User: How can a small protein grip a surface where oily and aromatic side chains lie among charged groups and exposed backbone? That is the problem at this site on RecU, a Holliday junction resolvase from Mycoplasmatota.

Target sequence: MNHKNRGMFLEKIINNTIEFYCENDIAIFHKKNLDISFKAVSKNLAVNDAFIFKKSTVDYYGIYKGIFIAFEAKSTNENALNLKQIPEHQLNYLQKIRKHYGCAFFIIFFKQLEKFYIVSISKIDLSWKSITVEFLEKQGFEIALTYPGIIDFIGYIEQML

Starting minibinder: MTEATRQELIFLRNFKAKHQALLAALNATGDRGDVAENDRFYYRYLIGVGKRQIKAILEREAQ

This is the structural model for those sequences.
């Protein structure tokens, strides 16, 4: 299984979840758009020579009841999430959000187990090699995919402040 | 059984049936690309969600 398949499922579910929050006036979340630049736009309005010029934050951010929230979503085919696979800038940003009294966490999908976990950045030591399922059972929360096709993570925000 | 619970079961049965139909249609195409395989996993997972939540309600109502 190639790398692009590992993230498709979780990303689809989180996008459905944040859309559900927005459409039902529960909370506001966005997936960060790529910061891109263009060399040319043709007469048919086609974009040419696009490139990414800034990548300094996390993939998801929003607000719920006045609390700024930032998080990353990661998938793995193993029973542990390798910390080397997480860009240092994402870890640094999440730590900064927490310093400013925001809520900062990971959502992790273990594909072989078909299980989702949420864990605050405050529970993670950046010197570790990996985040194991055993650790998440003790220091994180298992969350479930439920009707109408969402993982309802806002119910855990208060416990991660 | 309350009316609220009856409505919940209707929603869950419809949710399950919708994703069963989507999975069947996708299987009929024979598409084995990455998007199609992701969608198969997604539909099977949501069918499972529907089944589990229906089962949990029916077990609760039988007590």
């Amino acid at each position: 299984m190639n790398h692009k398949n590992r993230g498709m499922f979780l990303e689809k579910i989180i996008n459905n979840t944040i859309e559900f929050y927005c459409e039902n006036d529960i909370a506001i979340f966005h997936k960060k758009n790529l910061d891109i630049s263009f060399k040319a736009v043709s007469k048919n309005l086609a974009v040419n020579d696009a490139f990414i010029f800034k990548k300094s934050t996390v993939d998801y951010y929003g607000i719920y009841k006045g609390i700024f929230i930032a998080f990353e979503a990661k998938s793995t085919n193993e029973n542990a999430l390798n910390l080397k696979q997480i860009p240092e800038h994402q870890l640094n940003y999440l730590q900064k959000i927490r310093k400013h009294y925001g809520c900062a966490f990971f959502i992790i999908f273990f594909k072989q187990l078909e299980k989702f976990y949420i864990v605050s950045i405050s529970k993670i030591d950046l010197s570790w090699k990996s985040i194991t399922v055993e650790f998440l059972e003790k220091q994180g929360f298992e969350i479930a995919l439920t009707y109408p096709g969402i993982i309802d993570f806002i119910g855990y925000i208060e416990q991660m402040l | 059984m309350t009316e609220a619970t009856r409505q919940e079961l209707i929603f869950l049965r419809n949710f399950k049936a919708k994703h069963q139909a989507l999975l069947a249609a996708l299987n009929a195409t024979g598409d084995r690309g990455d998007v199609a395989e992701n969608d198969r996993f997604y539909y099977r997972y949501l069918i499972g969600v529907g089944k589990r939540q229906i089962k949990a309600i029916l077990e609760r109502e039988a007590q």

Advisor: It has to cover the nonpolar surface while leaving polar groups with partners or water. The starting binder lays its first helix against the target loop around Y147, and runs its second past the target's F9, K12 and L145. The structures are modelled and every verdict on binding is predicted from them, with nothing measured. Each trial is compared with the parent, the best design so far.

User: What happens with F to K at position 15 and Y to F at position 45?

Advisor: The pair is predicted to impair binding. In the parent, F15 covers the target's Y147, P148 and G149, while Y45 touches the target's F9, E114 and L145 and hydrogen-bonds to the E114 backbone. The variant cannot be placed reliably, and neither substitution can be blamed alone.

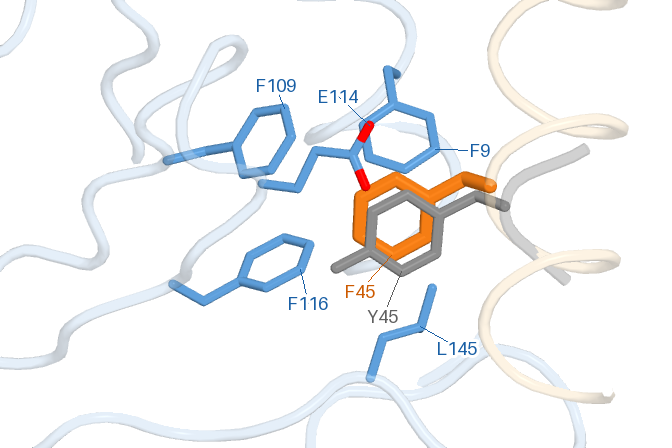
Y to F at position 45, with the old side chain gray, the new one orange and target residues including F9, E114 and L145 blue. Here and below, any dashes link polar atoms that lie close in one sampled model; a bond that most other predictions lack is treated as absent in the text.

User: And F to R at position 11?

Advisor: This is expected to be a stronger binder, and it becomes the parent. Both side chains rest against the target's Y147, so the contacts don't explain the gain.

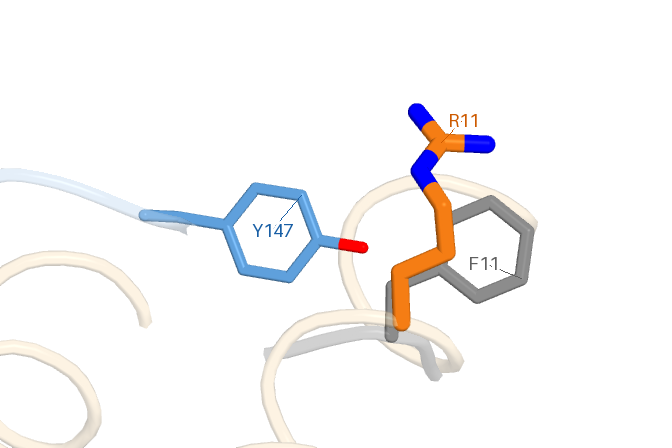
F to R at position 11, beside the target's Y147.

User: What about F to E at position 41?

Advisor: It is less likely to bind, by the model. On the binder's second helix, F41 contacts the target's M1, F9 and K111. Glutamate keeps F9 and forms a salt bridge with K111, but loses M1, and the binder's Q53 loses its hydrogen bond to the target backbone. The charge pair apparently cannot make up for the ring.

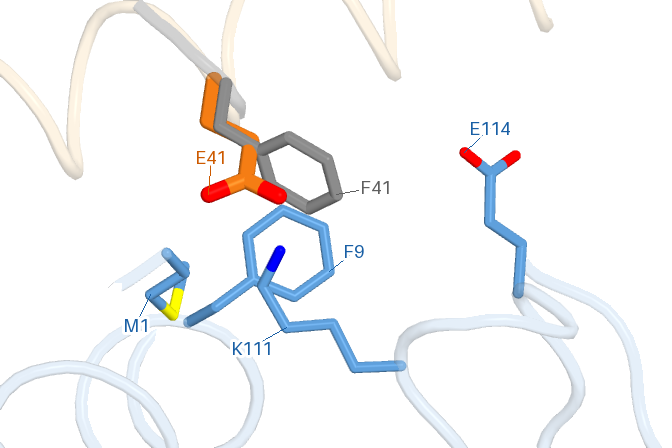
F to E at position 41, near the target's M1, F9 and K111.

User: How does Y to E at position 45 fare?

Advisor: It is predicted to improve binding greatly and is carried forward. Glutamate still touches the target's F9, but gives up L145 and the backbone hydrogen bond, and sits near the like charge of E114. The binder's L46 picks up target G149 as F15 releases it, and R11 leaves target Y147. These changes offer no clear reason for so large a gain.

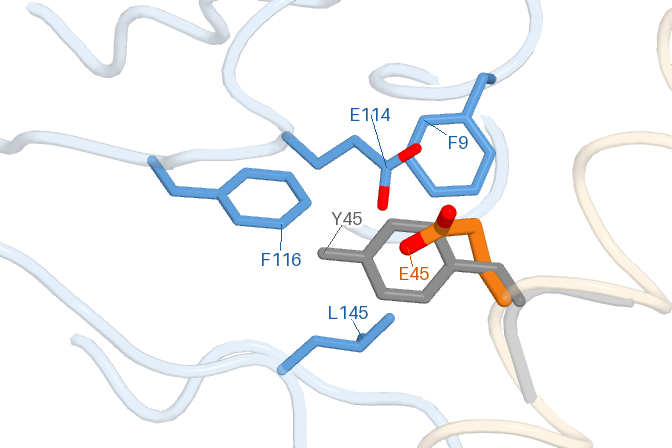
Y to E at position 45, among the target's F9, E114, F116 and L145.

User: What does Q to Y at position 53 do?

Advisor: The model expects a weaker binder. Glutamine hydrogen-bonds to the backbone of the target's Y147, whereas tyrosine lies against T146 and Y147 without that bond. The polar link may be worth more than the added surface.

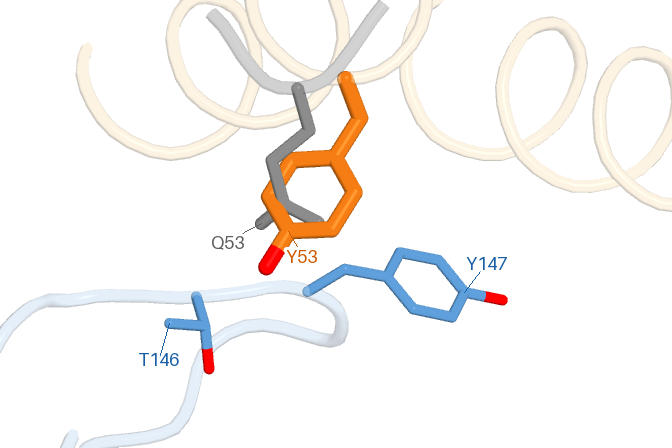
Q to Y at position 53, by the target's T146 and Y147.

User: And F to L at position 41?

Advisor: This substitution is predicted to impair binding. In the current parent, the ring meets the target's F9, F109 and K111, while leucine reaches M1 and F9. Being hydrophobic seems insufficient here without the ring's shape and reach.

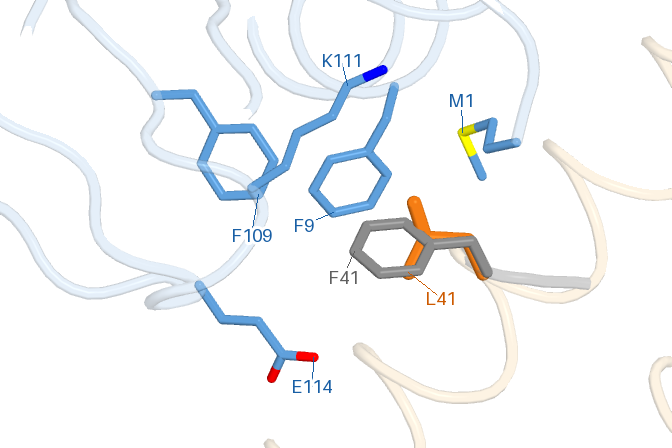
F to L at position 41, with the target's M1, F9, F109 and K111.

User: What about E to W at position 37?

Advisor: Predicted binding is about the same, so the parent stays. Glutamate has no lasting contact, and tryptophan only grazes the target's N5, which suggests a position at the rim of the interface.

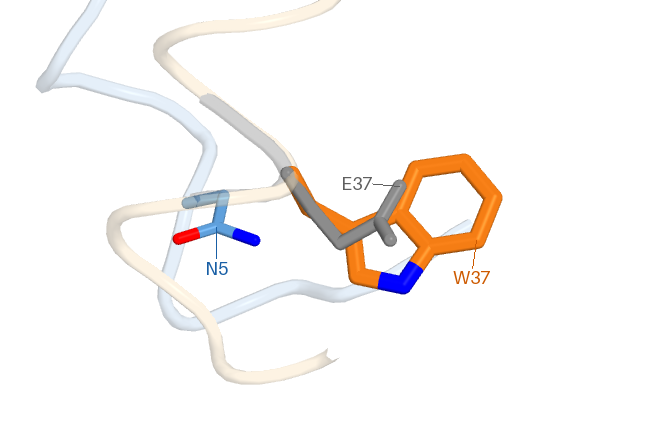
E to W at position 37, near the target's N5.

User: What comes of L to E at position 46?

Advisor: The variant is far less likely to bind, by the model. Leucine nestles against the target's L145 and G149, and with glutamate no dependable arrangement emerges. Burying a charge against this nonpolar patch is probably costly.

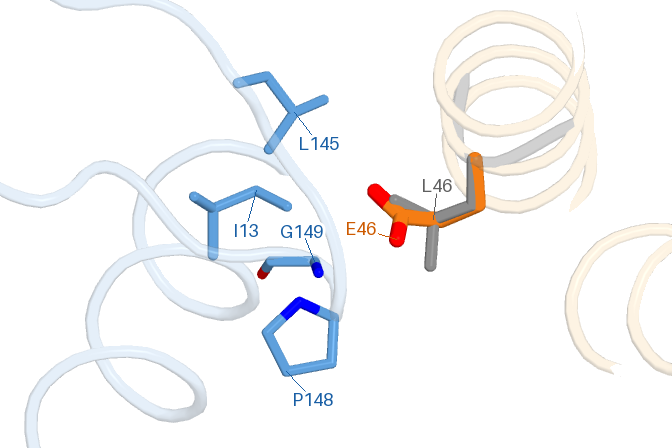
L to E at position 46, overlaid on the parent's pose by the target's I13, L145, P148 and G149.

User: How about E to F at position 45?

Advisor: It is expected to be a weaker binder. Where glutamate rests on the target's F9, phenylalanine also reaches F109, E114, F116 and L145. The binder's R11, D34 and Q53 gain contacts too, though L46 loses target G149. Both aromatic residues tried here touch more of the target than glutamate yet rank below it, for reasons the contacts don't reveal.

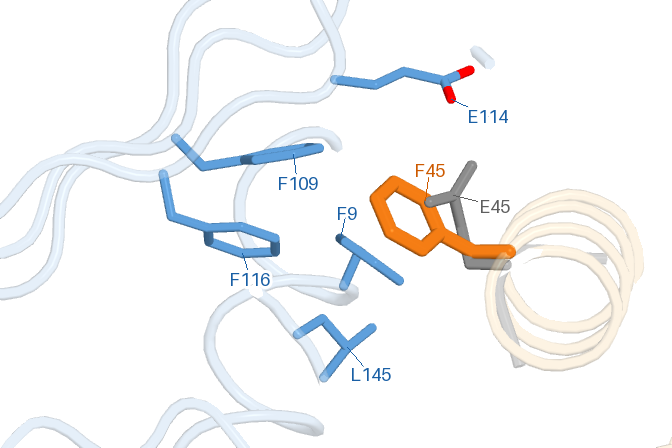
E to F at position 45, amid the target's F9, F109, E114, F116 and L145.

User: And F to M at position 41?

Advisor: Methionine is predicted to impair binding. It keeps the target's F9 and F109 but loses K111. A flexible chain may fill this space less well than a flat, rigid ring.

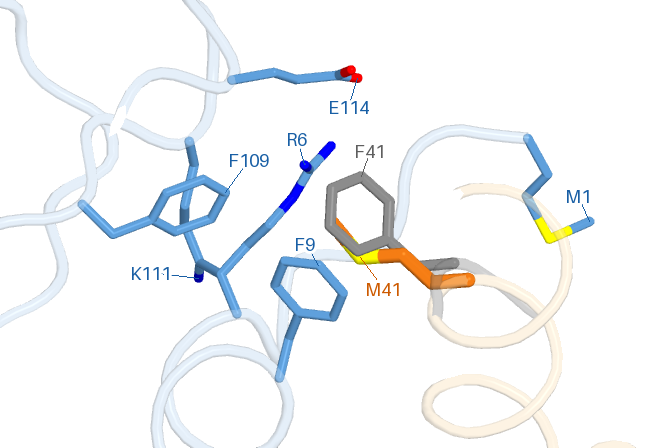
F to M at position 41, facing the target's F9, F109 and K111.

User: What about F to S at position 41?

Advisor: A much weaker binder is expected. Serine only brushes the target's F9 and loses F109 and K111. It is the smallest replacement tried here and the most damaging, consistent with a space that needs filling.

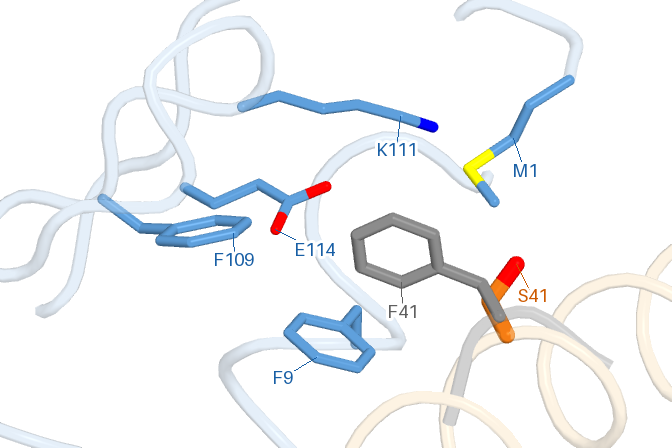
F to S at position 41, alongside the target's F9, F109 and K111.

User: What does D to H at position 39 do?

Advisor: It is predicted to impair binding severely. Aspartate forms a salt bridge with the target's K12, while histidine finds no stable partner. The binder shifts, with its N38 losing target M8 and the hydrogen bond to the F9 backbone, and its F41 losing target F109. The salt bridge plausibly holds this helix in register.

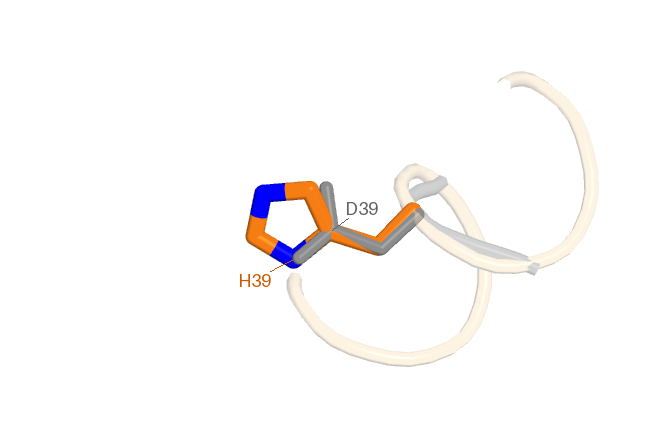
D to H at position 39, with the parent overlaid on the new pose and no target residue near enough to draw.

User: How does Y to D at position 42 turn out?

Advisor: By the model, binding becomes far less likely. Tyrosine lies across the target's F9, K12 and I13 and hydrogen-bonds to N16, whereas the variant has no convincing placement. Aspartate is presumably too short and polar to do both jobs.

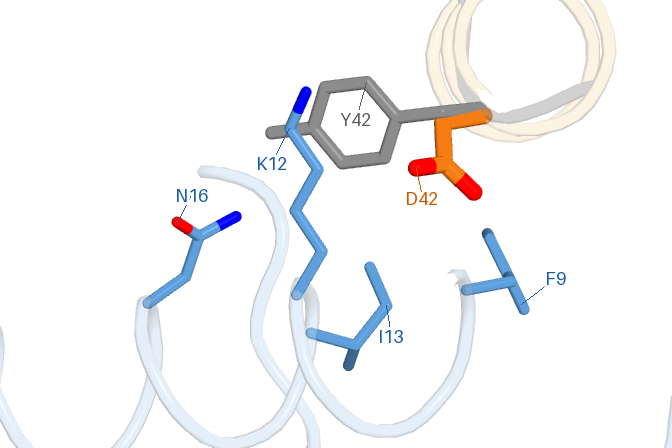
Y to D at position 42, overlaid on the parent's pose by the target's F9, K12, I13 and N16.

User: What about N to W at position 38 with Y to R at position 42?

Advisor: Together they are expected to give a much weaker binder. The parent's N38 touches the target's M8 and hydrogen-bonds to the F9 backbone, next to the patch that binder Y42 covers. The variant's position is uncertain, and this trial cannot separate the two substitutions.

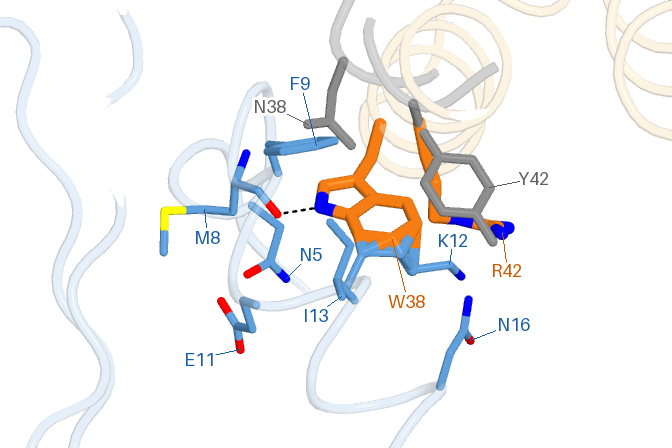
N to W at position 38 and Y to R at position 42, near the target's M8, F9, K12 and N16.

User: And E to Q at position 8 with Q to E at position 53?

Advisor: This pair is predicted to improve binding, and both pass into the parent. The binder's Q8 skims the target's Y147, where E8 has no regular contact. Its E53 keeps the hydrogen bond to the target's Y147 backbone and adds packing against T146 and Y147. Combining bond and packing may help, but neither substitution is tested alone.

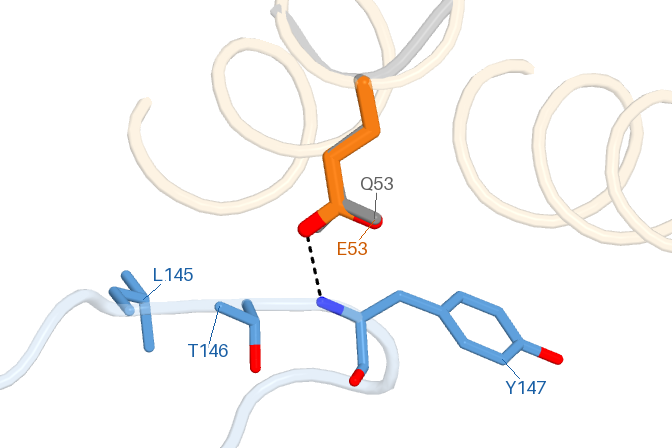
Q to E at position 53, beside the target's L145, T146 and Y147.

User: What happens with D to E at position 34?

Advisor: Expected binding hardly changes, and the parent keeps aspartate. Here D34 touches and hydrogen-bonds to the target's N5, while the longer glutamate leans on M8 instead, apparently an even trade.

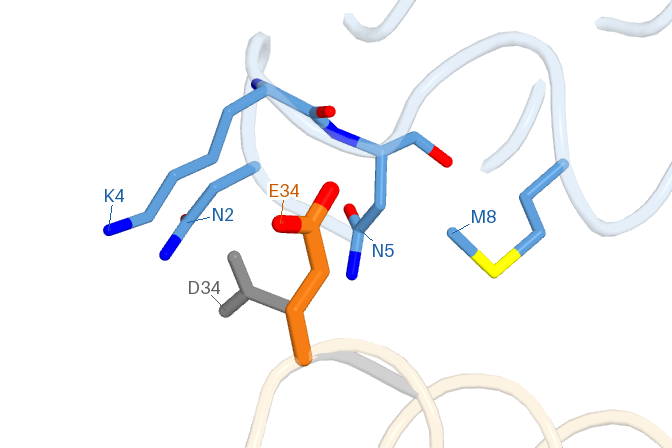
D to E at position 34, near the target's N5 and M8.

User: How about F to I at position 15 with E to D at position 45?

Advisor: The model makes this variant far less likely to bind. The parent's F15 sits on the target's Y147 and P148, and its E45 on target F9, but the variant settles into no trustworthy pose. Both new side chains have less reach, and either or both could be responsible.

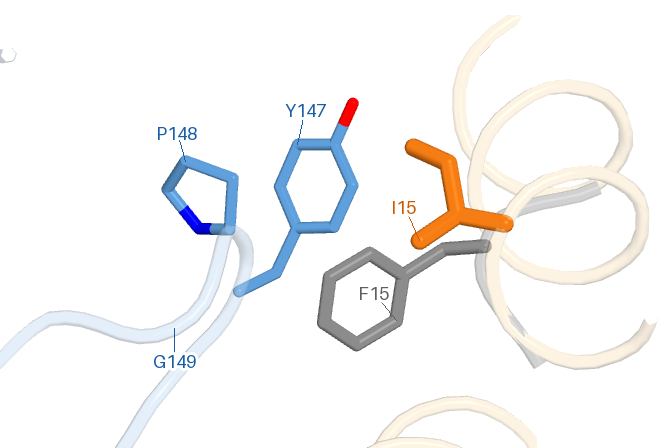
F to I at position 15, overlaid on the parent's pose by the target's Y147, P148 and G149.

User: And F to W at position 15 with R to K at position 44?

Advisor: Binding is predicted to stay much the same, so neither is kept. Tryptophan retains the target's Y147 and P148 and adds G149, while the binder's L46 loses target L145 and G149, perhaps offsetting that. Neither side chain at position 44 steadily engages the target.

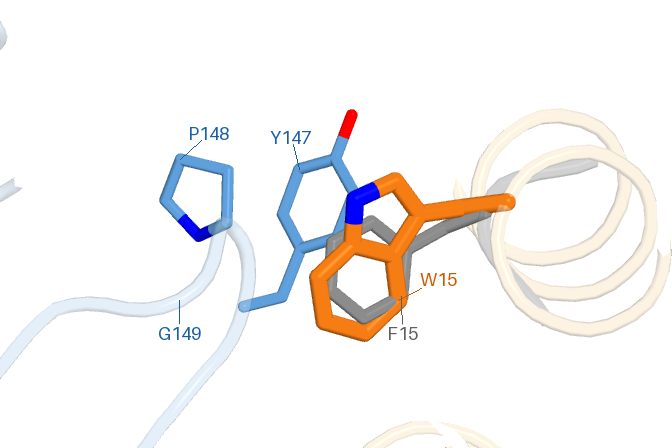
F to W at position 15, against the target's Y147, P148 and G149.

User: Which design ranks best overall?

Advisor: The one with F to R at position 11, Y to E at position 45, E to Q at position 8 and Q to E at position 53. It is expected to be a far stronger binder than the start, and its interface is modelled with confidence.

Final sequence: MTEATRQQLIRLRNFKAKHQALLAALNATGDRGDVAENDRFYYRELIGVGKREIKAILEREAQ

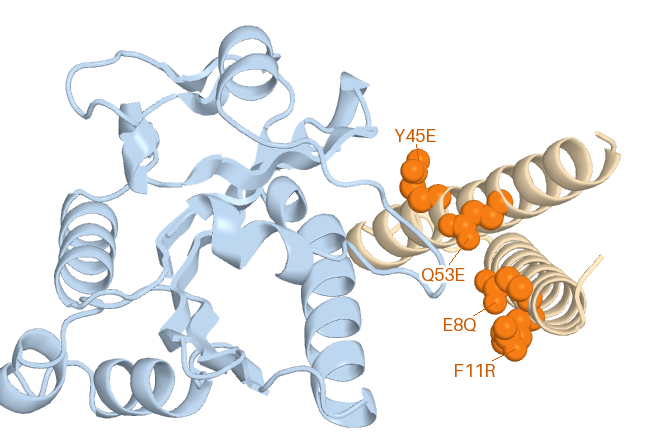
The final complex, with the target pale blue, the binder pale orange and side chains that differ from the start as orange spheres.

User: What does this target want from a binder?

Advisor: The predictions favor a second helix with phenylalanine at 41 against the target's F9 and F109, tyrosine at 42 spanning F9 to N16, leucine at 46 on L145, and aspartate at 39 paired with K12. They prefer glutamate to an aromatic ring at 45, for unclear reasons, and a side chain at 53 that hydrogen-bonds to the target's Y147 backbone.

On the first helix, they favor arginine over phenylalanine at 11. An aromatic residue at 15 also looks useful, as does asparagine at 38 on the second helix, though both rest on paired substitutions. Binder positions 34, 37 and 44 tolerate the changes tried. The predictions argue most strongly against a tiny side chain at 41, a charge at 42 or 46, and losing the salt bridge at 39.